Designing a minibinder against the toxin RelE

The target is the addiction module toxin RelE from an unclassified Candidatus Omnitrophota, possibly a single domain of it: MGARQVVYYVDARGCSPVLSLLQELPAKEQQKILAYVSYLEERGEELRRPISDYVGDKLYELRPGGHRVLYFFMLRGCAVIVHLFRKKTDRLPESEKKIALSRMQDFLRRYREGEVTLEGAAL

The starting binder has 67 residues: QIKMSYEELKKMLNSMSDEEFKEFAKEVKIKFNIYFVYVKGGGSPENQKKTKKIYLLLKLYAKLMKQ

Predicted starting complex, target first:
Amino acid sequence: MGARQVVYYVDARGCSPVLSLLQELPAKEQQKILAYVSYLEERGEELRRPISDYVGDKLYELRPGGHRVLYFFMLRGCAVIVHLFRKKTDRLPESEKKIALSRMQDFLRRYREGEVTLEGAAL
Amino acid sequence: QIKMSYEELKKMLNSMSDEEFKEFAKEVKIKFNIYFVYVKGGGSPENQKKTKKIYLLLKLYAKLMKQ
């Protein structure tokens, strides 16, 4: 049971900060990040170092080159990407982890309250 | 297999009307057997449309890269 659908956090305004940033990155960096997201889709919770690592508080970290991608797993559901940032140090800065935790908590609350849904491809 | 650069795909998707985009997304799902999952949030309809377009672009491009 490895494969997961991967989705991106959307805030209350209907914007995804991760998708917006990813769309604007240079092609080489974007391609690297998308390749790692594909690994996440294929392997899910089976991903291991050096591709991904557990960083506590239900958060995981993909390590695509000079960027980091923070995500969590929903129970029996998708992997949800909540944060993308450029790596500046060898360890996860607490400020970046706090952003990811805040978004995870916001997403889960809104999902529980029916304010967001997970739907298949259609416009 | 499709050989389209990311920038070409982005320009194509951004040039579409709402109706063209709906039809294209339907064709992509059928032709490539791609199943999309997305988050539908509140906010303005325009923001939600923009987010869906970016999501489709990135999912489709990731699929094309694996070919």
């Amino acid at each position: 049971m490895g494969a997961r659908q991967v989705v991106y956090y959307v805030d209350a305004r209907g914007c995804s900060p991760v998708l917006s940033l990813l769309q604007e990155l240079p092609a080489k960096e974007q391609q690297k990040i998308l390749a790692y997201v594909s690994y996440l889709e294929e392997r899910g919770e089976e991903l291991r170092r050096p591709i991904s690592d557990y960083v506590g508080d239900k958060l995981y970290e993909l390590r695509p080159g000079g960027h980091r991608v923070l995500y969590f797993f929903m129970l029996r559901g998708c992997a949800v990407i909540v944060h993308l940032f450029r790596k500046k140090t060898d360890r996860l800065p607490e400020s970046e982890k706090k952003i990811a935790l805040s978004r995870m908590q916001d997403f889960l609350r809104r999902y529980r309250e029916g304010e967001v849904t997970l739907e298949g491809a259609a416009l | 297999q499709i050989k389209m650069s990311y920038e070409e795909l982005k320009k194509m998707l951004n040039s579409m009307s709402d109706e063209e985009f709906k039809e294209f997304a339907k064709e992509v799902k059928i032709k490539f057997n791609i199943y999309f999952v997305y988050v539908k949030g509140g906010g303005s309809p325009e923001n939600q449309k923009k987010t869906k377009k970016i999501y489709l672009l990135l999912k489709l491009y990731a699929k094309l890269m694996k070919q």

All structures and outcomes here are computed, and none has been measured. Initially, the binder's strand (residues 36–39) pairs with the target's C-terminal stretch and lies against target Val7 and Val10. The binder's third helix crosses target Leu19, Leu22 and Leu34 and reaches target Glu41 and Glu42. Each round edits the parent sequence, meaning the best binder so far.

Round 1. Phe36→Met in the strand and Lys66→Tyr in the third helix are predicted to impair binding. Met36 loses the backbone hydrogen bond and packing with target Ala121. Tyr66 trades a salt bridge with target Glu42 for a hydrogen bond to target Gln31's backbone. Either loss could matter, and neither edit is kept.

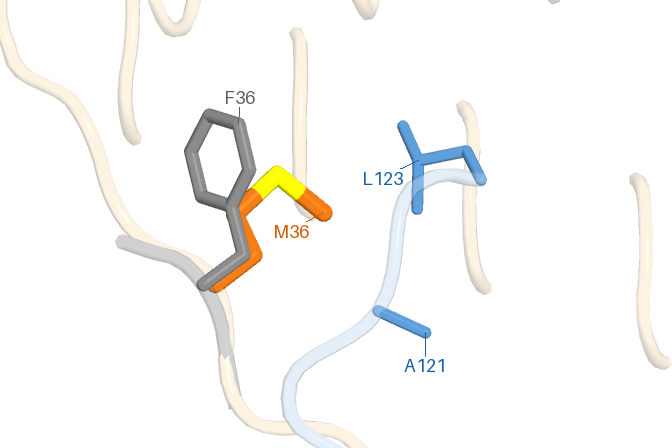
Phe36→Met near target Ala121 and Leu123, with the old side chain gray, the new one orange and target residues blue. These views use one predicted model apiece and draw its polar contacts as dashes; a bond that most other predictions lack is treated as absent in the text.

Round 2. Two loop edits, Tyr35→Ile and Gly43→Val, are predicted to improve binding. Tyr35 lay against target Gln5 and Gly120; Ile35 reaches target Gln5, Val7, Cys78 and Leu118, a largely nonpolar patch. That plausibly outweighs position 43's lost backbone hydrogen bond to target Ala12. Both edits enter the parent sequence, whose strand now pairs two residues earlier along the target.

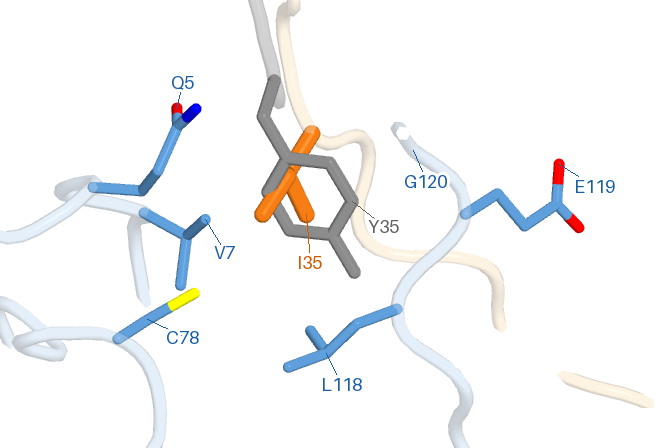
Tyr35→Ile near target Gln5, Val7, Cys78 and Leu118, with the old binder overlaid on the new pose.

Round 3. With Phe36→Asn and Met65→His, predicted binding is greatly impaired. Asn36 loses the backbone hydrogen bond to target Glu119, perhaps because asparagine suits strands poorly. In the third helix, His65 gives up methionine's packing against target Gln31 and Leu34. The parent sequence stands.

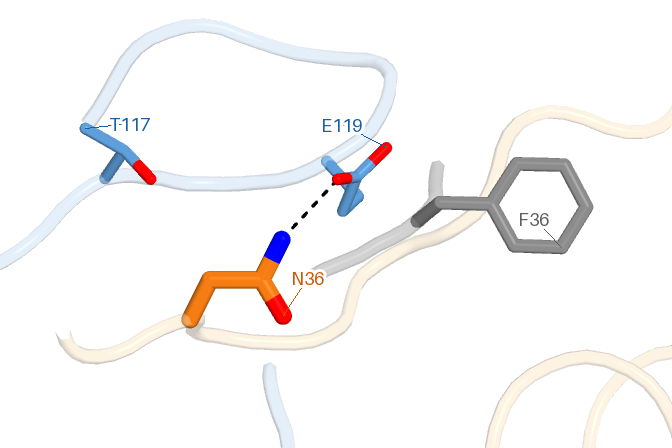
Phe36→Asn near target Thr117 and Glu119, with the old binder overlaid on the new pose.

Round 4. Val37→Glu and Lys59→Arg are predicted to impair binding severely. Binder Val37 nestled among target Val7, Val10, Phe107 and Leu118, where a charge is probably unwelcome; Glu37 contacts only target Gln5. Arg59, in the third helix, keeps the salt bridge to target Glu41 but loses the hydrogen bond to target Val6's backbone. Both are discarded.

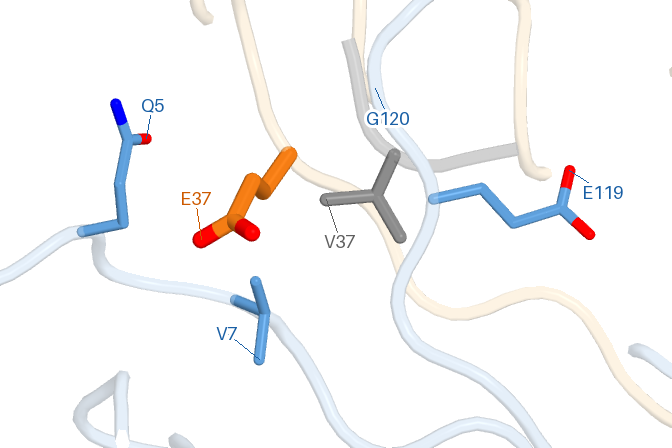
Val37→Glu near target Gln5 and Val7, with the old binder overlaid on the new pose.

Round 5. The helix edits Tyr6→Phe, Tyr55→Ile and Ala62→Gln are predicted to impair binding and are dropped. Phe6 still meets target Gln30, and Gln62 adds hydrogen bonds to target Ser38 and the backbone of target Leu34. Ile55, however, keeps only target Leu19 and loses target Tyr8, suggesting that an aromatic ring fits better here.

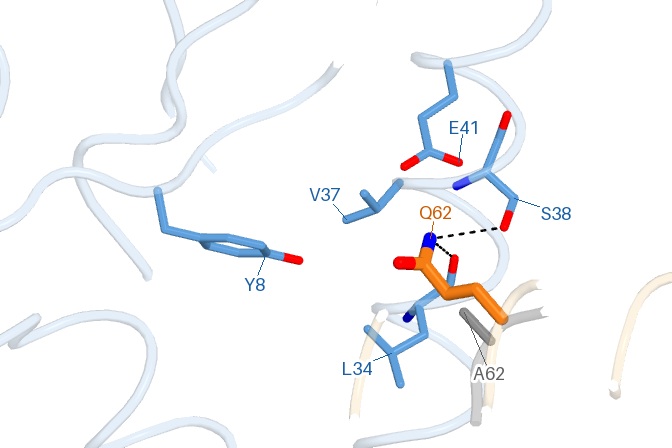
Ala62→Gln near target Leu34, Ser38 and Glu41.

Round 6. Ile34→Phe and Met65→Glu leave predicted binding about the same. Either side chain at loop position 34 only grazes the target. Glu65 abandons the packing against target Gln31 and Leu34, so that contact appears dispensable, which shifts suspicion in round 3 toward Asn36. The parent sequence is unchanged.

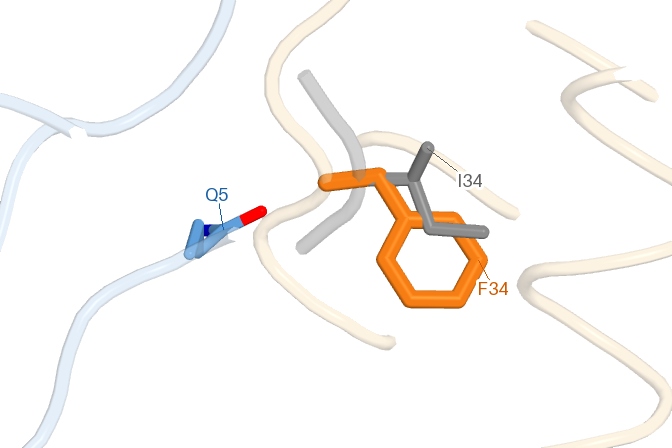
Ile34→Phe near target Gln5.

Round 7. Ile35→His and Asn47→Arg are predicted to impair binding greatly. The more polar His35 retains target Gln5 but leaves the nonpolar patch. In the third helix, Asn47 hydrogen-bonded to target Arg13's backbone and rested on target Gly14 and Cys15; Arg47 instead brings a positive charge near that arginine. Both could be costly, and neither is kept.

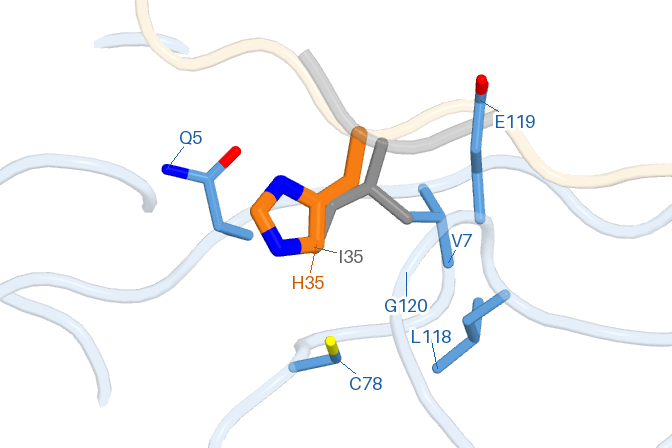
Ile35→His near target Gln5, Val7, Cys78 and Leu118.

Round 8. Together, Lys29→Thr, Val37→Leu and Lys59→Val are predicted to impair binding. Leu37 preserves valine's contacts and adds target Val116. Thr29, in the second helix, loses contact with target Gly120, while Val59 can bond to neither target Val6 nor Glu41. Losing those polar bonds is a likely cause, and all three edits are dropped.

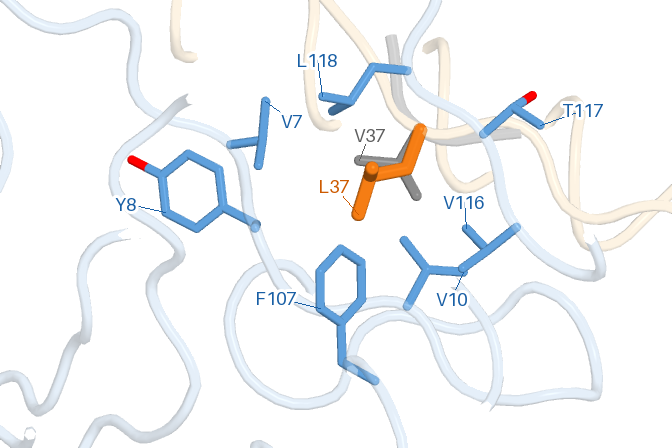
Val37→Leu among target Val7, Val10, Phe107, Val116 and Leu118.

Round 9. Tyr38→Ser and Tyr55→Phe are predicted to improve binding, and both join the parent sequence. Ser38 keeps the strand's backbone bond to target Thr117 and adds a hydrogen bond to target Glu119, a good partner for a hydroxyl. Phe55 packs against target Tyr8 and Leu19 as tyrosine did. The new bond may explain the gain, though neither edit is tested alone.

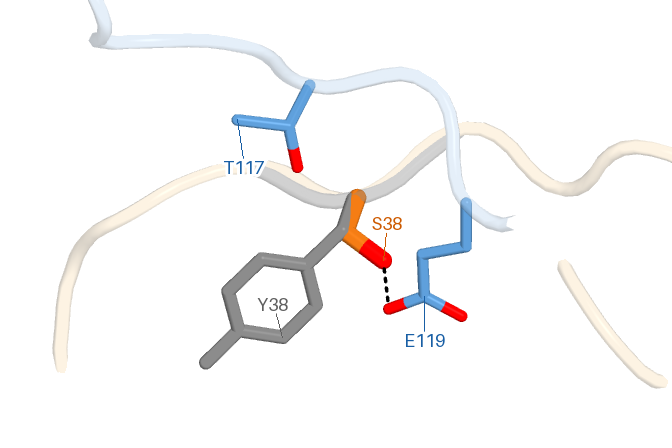
Tyr38→Ser near target Thr117 and Glu119.

Round 10. Phe36→Gln and Ile54→Leu make little difference to predicted binding and are not retained. Gln36 preserves the backbone bond to target Glu119, so an aromatic ring seems unnecessary there. In the third helix, Leu54 covers target Leu19 and Gln23 much as isoleucine did.

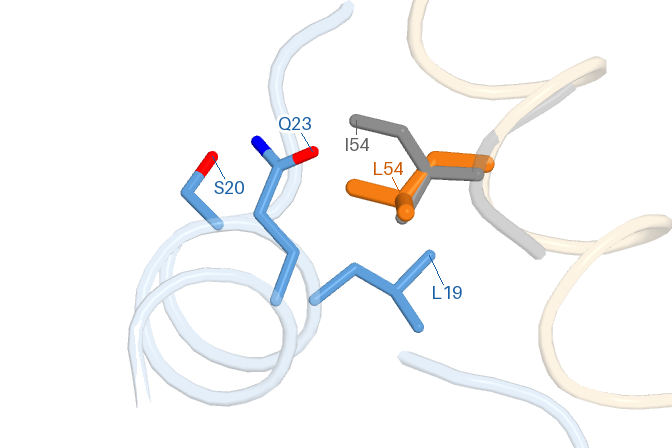
Ile54→Leu near target Leu19, Ser20 and Gln23.

Round 11. Ile35→Trp, Ser44→Asp and Leu58→Phe are predicted to improve binding. The broad Trp35 exchanges target Val7 for Leu75, keeps its other packing, and gains hydrogen bonds with target Gln5 and Gly120. In the third helix, Phe58 retains target Leu22 and Leu34 and swaps target Gln30 for Leu19 and Gln23. Loop residue 44 still only brushes target Arg13. Fuller packing and the added bonds plausibly help, and all three edits are carried forward.

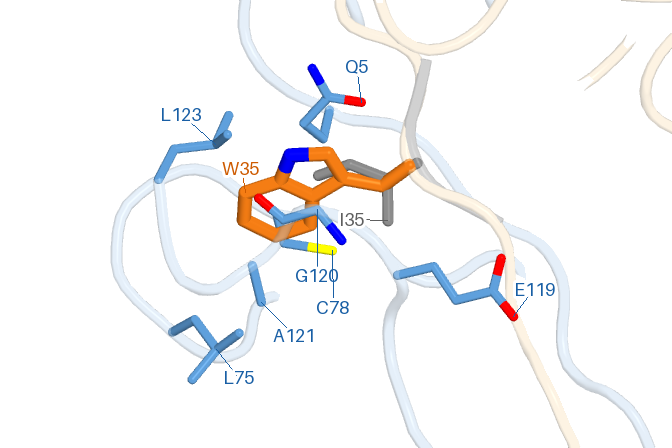
Ile35→Trp near target Gln5, Leu75, Cys78 and Gly120.

Round 12. Lys11→Ala, Ile34→Gly and Val37→Glu are predicted to impair binding severely and are discarded. No reliable bound arrangement emerges, so new contacts cannot be read. Binder Lys11 and Ile34 made little or no target contact. As in round 4, a charge replacing the nonpolar packing of binder Val37 is a reasonable suspect.

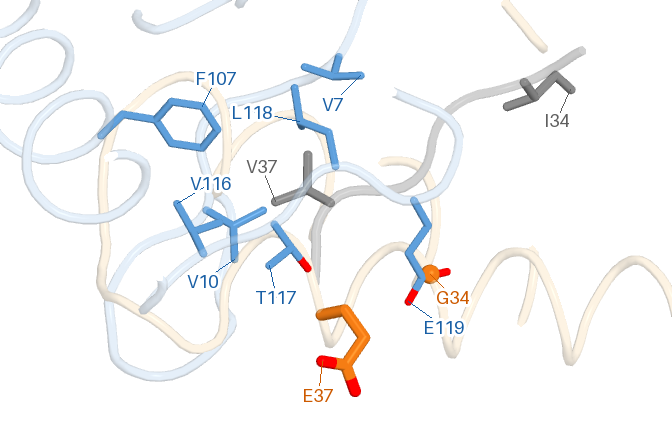
Val37→Glu and Ile34→Gly, laid onto the earlier pose near target Val7, Val10, Phe107 and Leu118.

Round 13. For Ile34→Gly with Trp35→Ile, the prediction is greatly impaired binding. The binder's placement is again too uncertain to give contacts. Removing Trp35 takes away extensive packing, but earlier parent sequences accommodated Ile35, so flexible Gly34 may be unsettling the loop. Neither edit is kept.

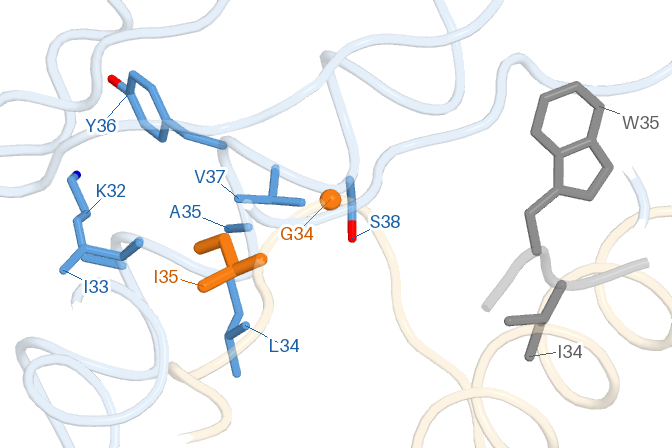
Trp35→Ile and Ile34→Gly, laid onto the earlier pose, with target residues Lys32 through Ser38 drawn.

Round 14. Trp35→Val and Val39→Glu are predicted to impair binding substantially. Val35 reaches the nonpolar patch but loses both of tryptophan's hydrogen bonds and its packing with target Leu75, Gly120 and Ala121. Glu39 trades strand packing against target Val10 for a salt bridge to target Arg110, apparently insufficient compensation. The parent sequence stands.

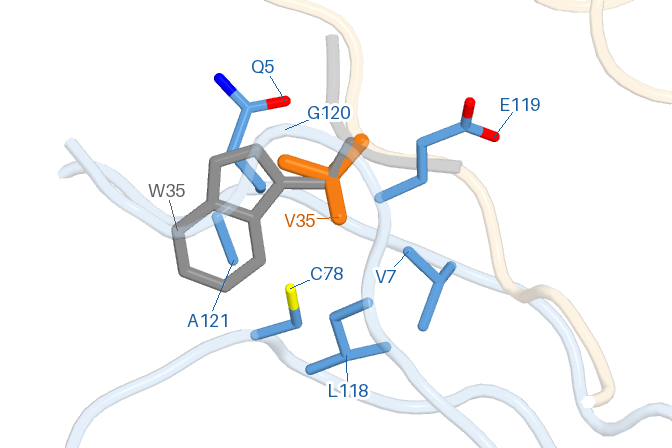
Trp35→Val near target Gln5, Val7, Cys78 and Leu118.

Round 15. Tyr6→Trp and Ile34→Met are predicted to impair binding and are dropped. Before and after, position 6 only skims target Gln30, and position 34 skims target Gln5 and Glu119. The contacts do not explain this result.

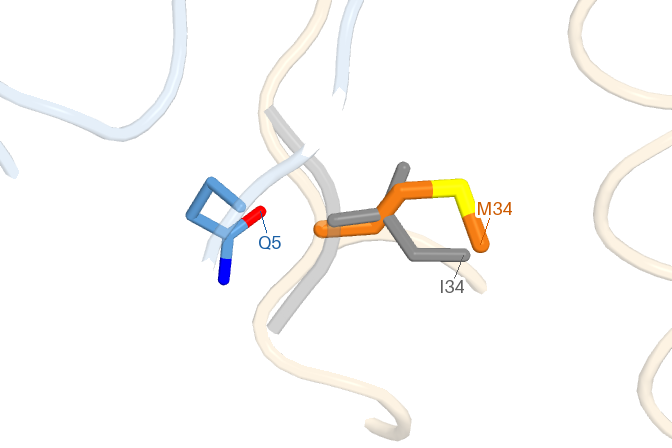
Ile34→Met near target Gln5.

Round 16. Predicted binding is essentially unchanged by Phe58→Leu and Tyr61→Arg, so the parent sequence stays. Leu58 returns to target Leu22, Gln30 and Leu34. Arg61 moves the hydrogen bond from target Gln31 to Gln30 and still lies against target Leu34. This helix face seems tolerant, which cautions against crediting Phe58 for round 11.

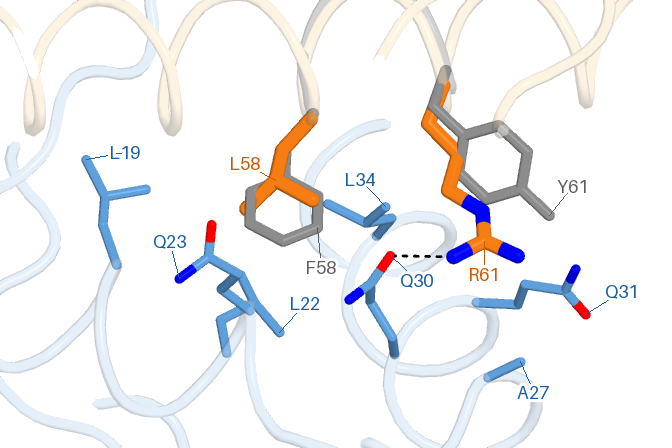
Phe58→Leu and Tyr61→Arg near target Leu22, Gln30, Gln31 and Leu34.

Round 17. Asn47→Ser and Lys66→Ile are predicted to impair binding. The shorter Ser47 loses the hydrogen bond to target Arg13's backbone and scarcely reaches target Gly14 and Cys15. Uncharged Ile66 forfeits the salt bridge to target Glu42. The losses echo rounds 7 and 1, and neither edit is kept.

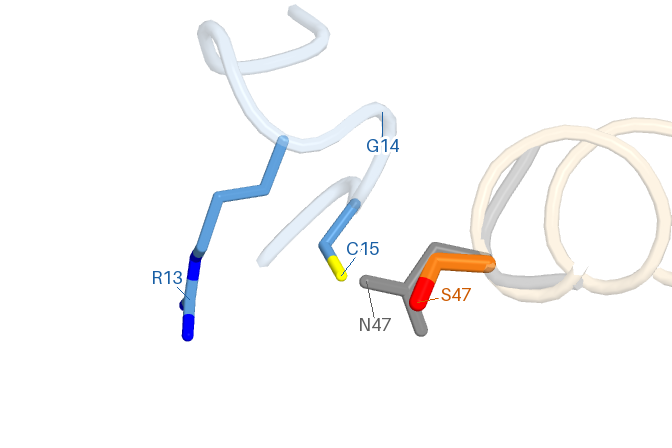
Asn47→Ser near target Arg13, Gly14 and Cys15.

Round 18. Phe36→Ala, Gly42→Ala and Lys59→His are predicted to impair binding greatly and are discarded. Ala36 retains the backbone bond to target Glu119, and loop position 42 has no stable target contact either way. His59 loses the bonds to target Val6 and Glu41, the clearest candidate cause, though the alanines could affect the binder's shape.

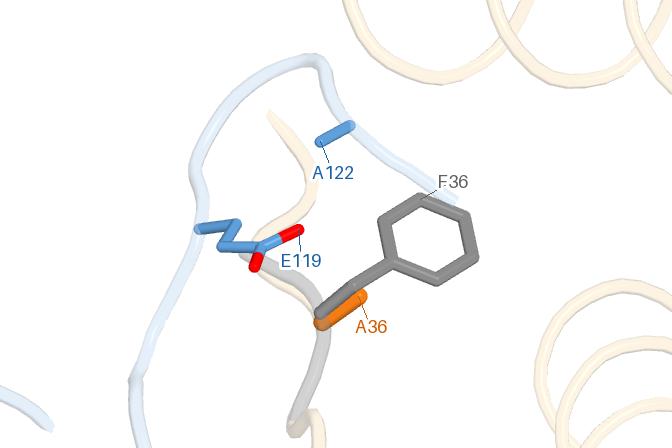
Phe36→Ala near target Glu119 and Ala122.

The best design comes from round 11. It has a confidently modelled interface and is predicted to bind far better than the start, from which it differs by Tyr35→Trp, Tyr38→Ser, Gly43→Val, Ser44→Asp, Tyr55→Phe and Leu58→Phe.

Its sequence is: QIKMSYEELKKMLNSMSDEEFKEFAKEVKIKFNIWFVSVKGGVDPENQKKTKKIFLLFKLYAKLMKQ

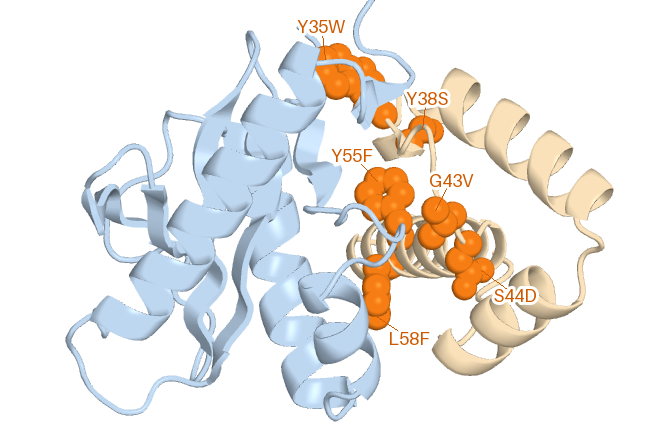
The final complex, with the target pale blue, the binder pale orange and side chains that differ from the start as orange spheres.

Because edits always come in groups, preferences at single positions are inferences. The predictions favor a binder strand paired with target Glu115, Thr117 and Glu119. They favor tryptophan at binder position 35 against target Leu75, Cys78 and Leu118, small nonpolar side chains at 37 and 39 near target Val10, and serine at 38 beside target Glu119.

In the binder's third helix, they favor Asn47 against the target's Arg13 loop, an aromatic ring at 55 beside target Tyr8, and nonpolar side chains at 54 and 58. Binder Lys59 and Lys66 complement target Glu41 and Glu42, while binder positions 61 and 65 appear more forgiving. The predictions argue against glutamate at binder positions 37 or 39, glycine at 34, histidine at 35, arginine at 47, and replacing either of those lysines.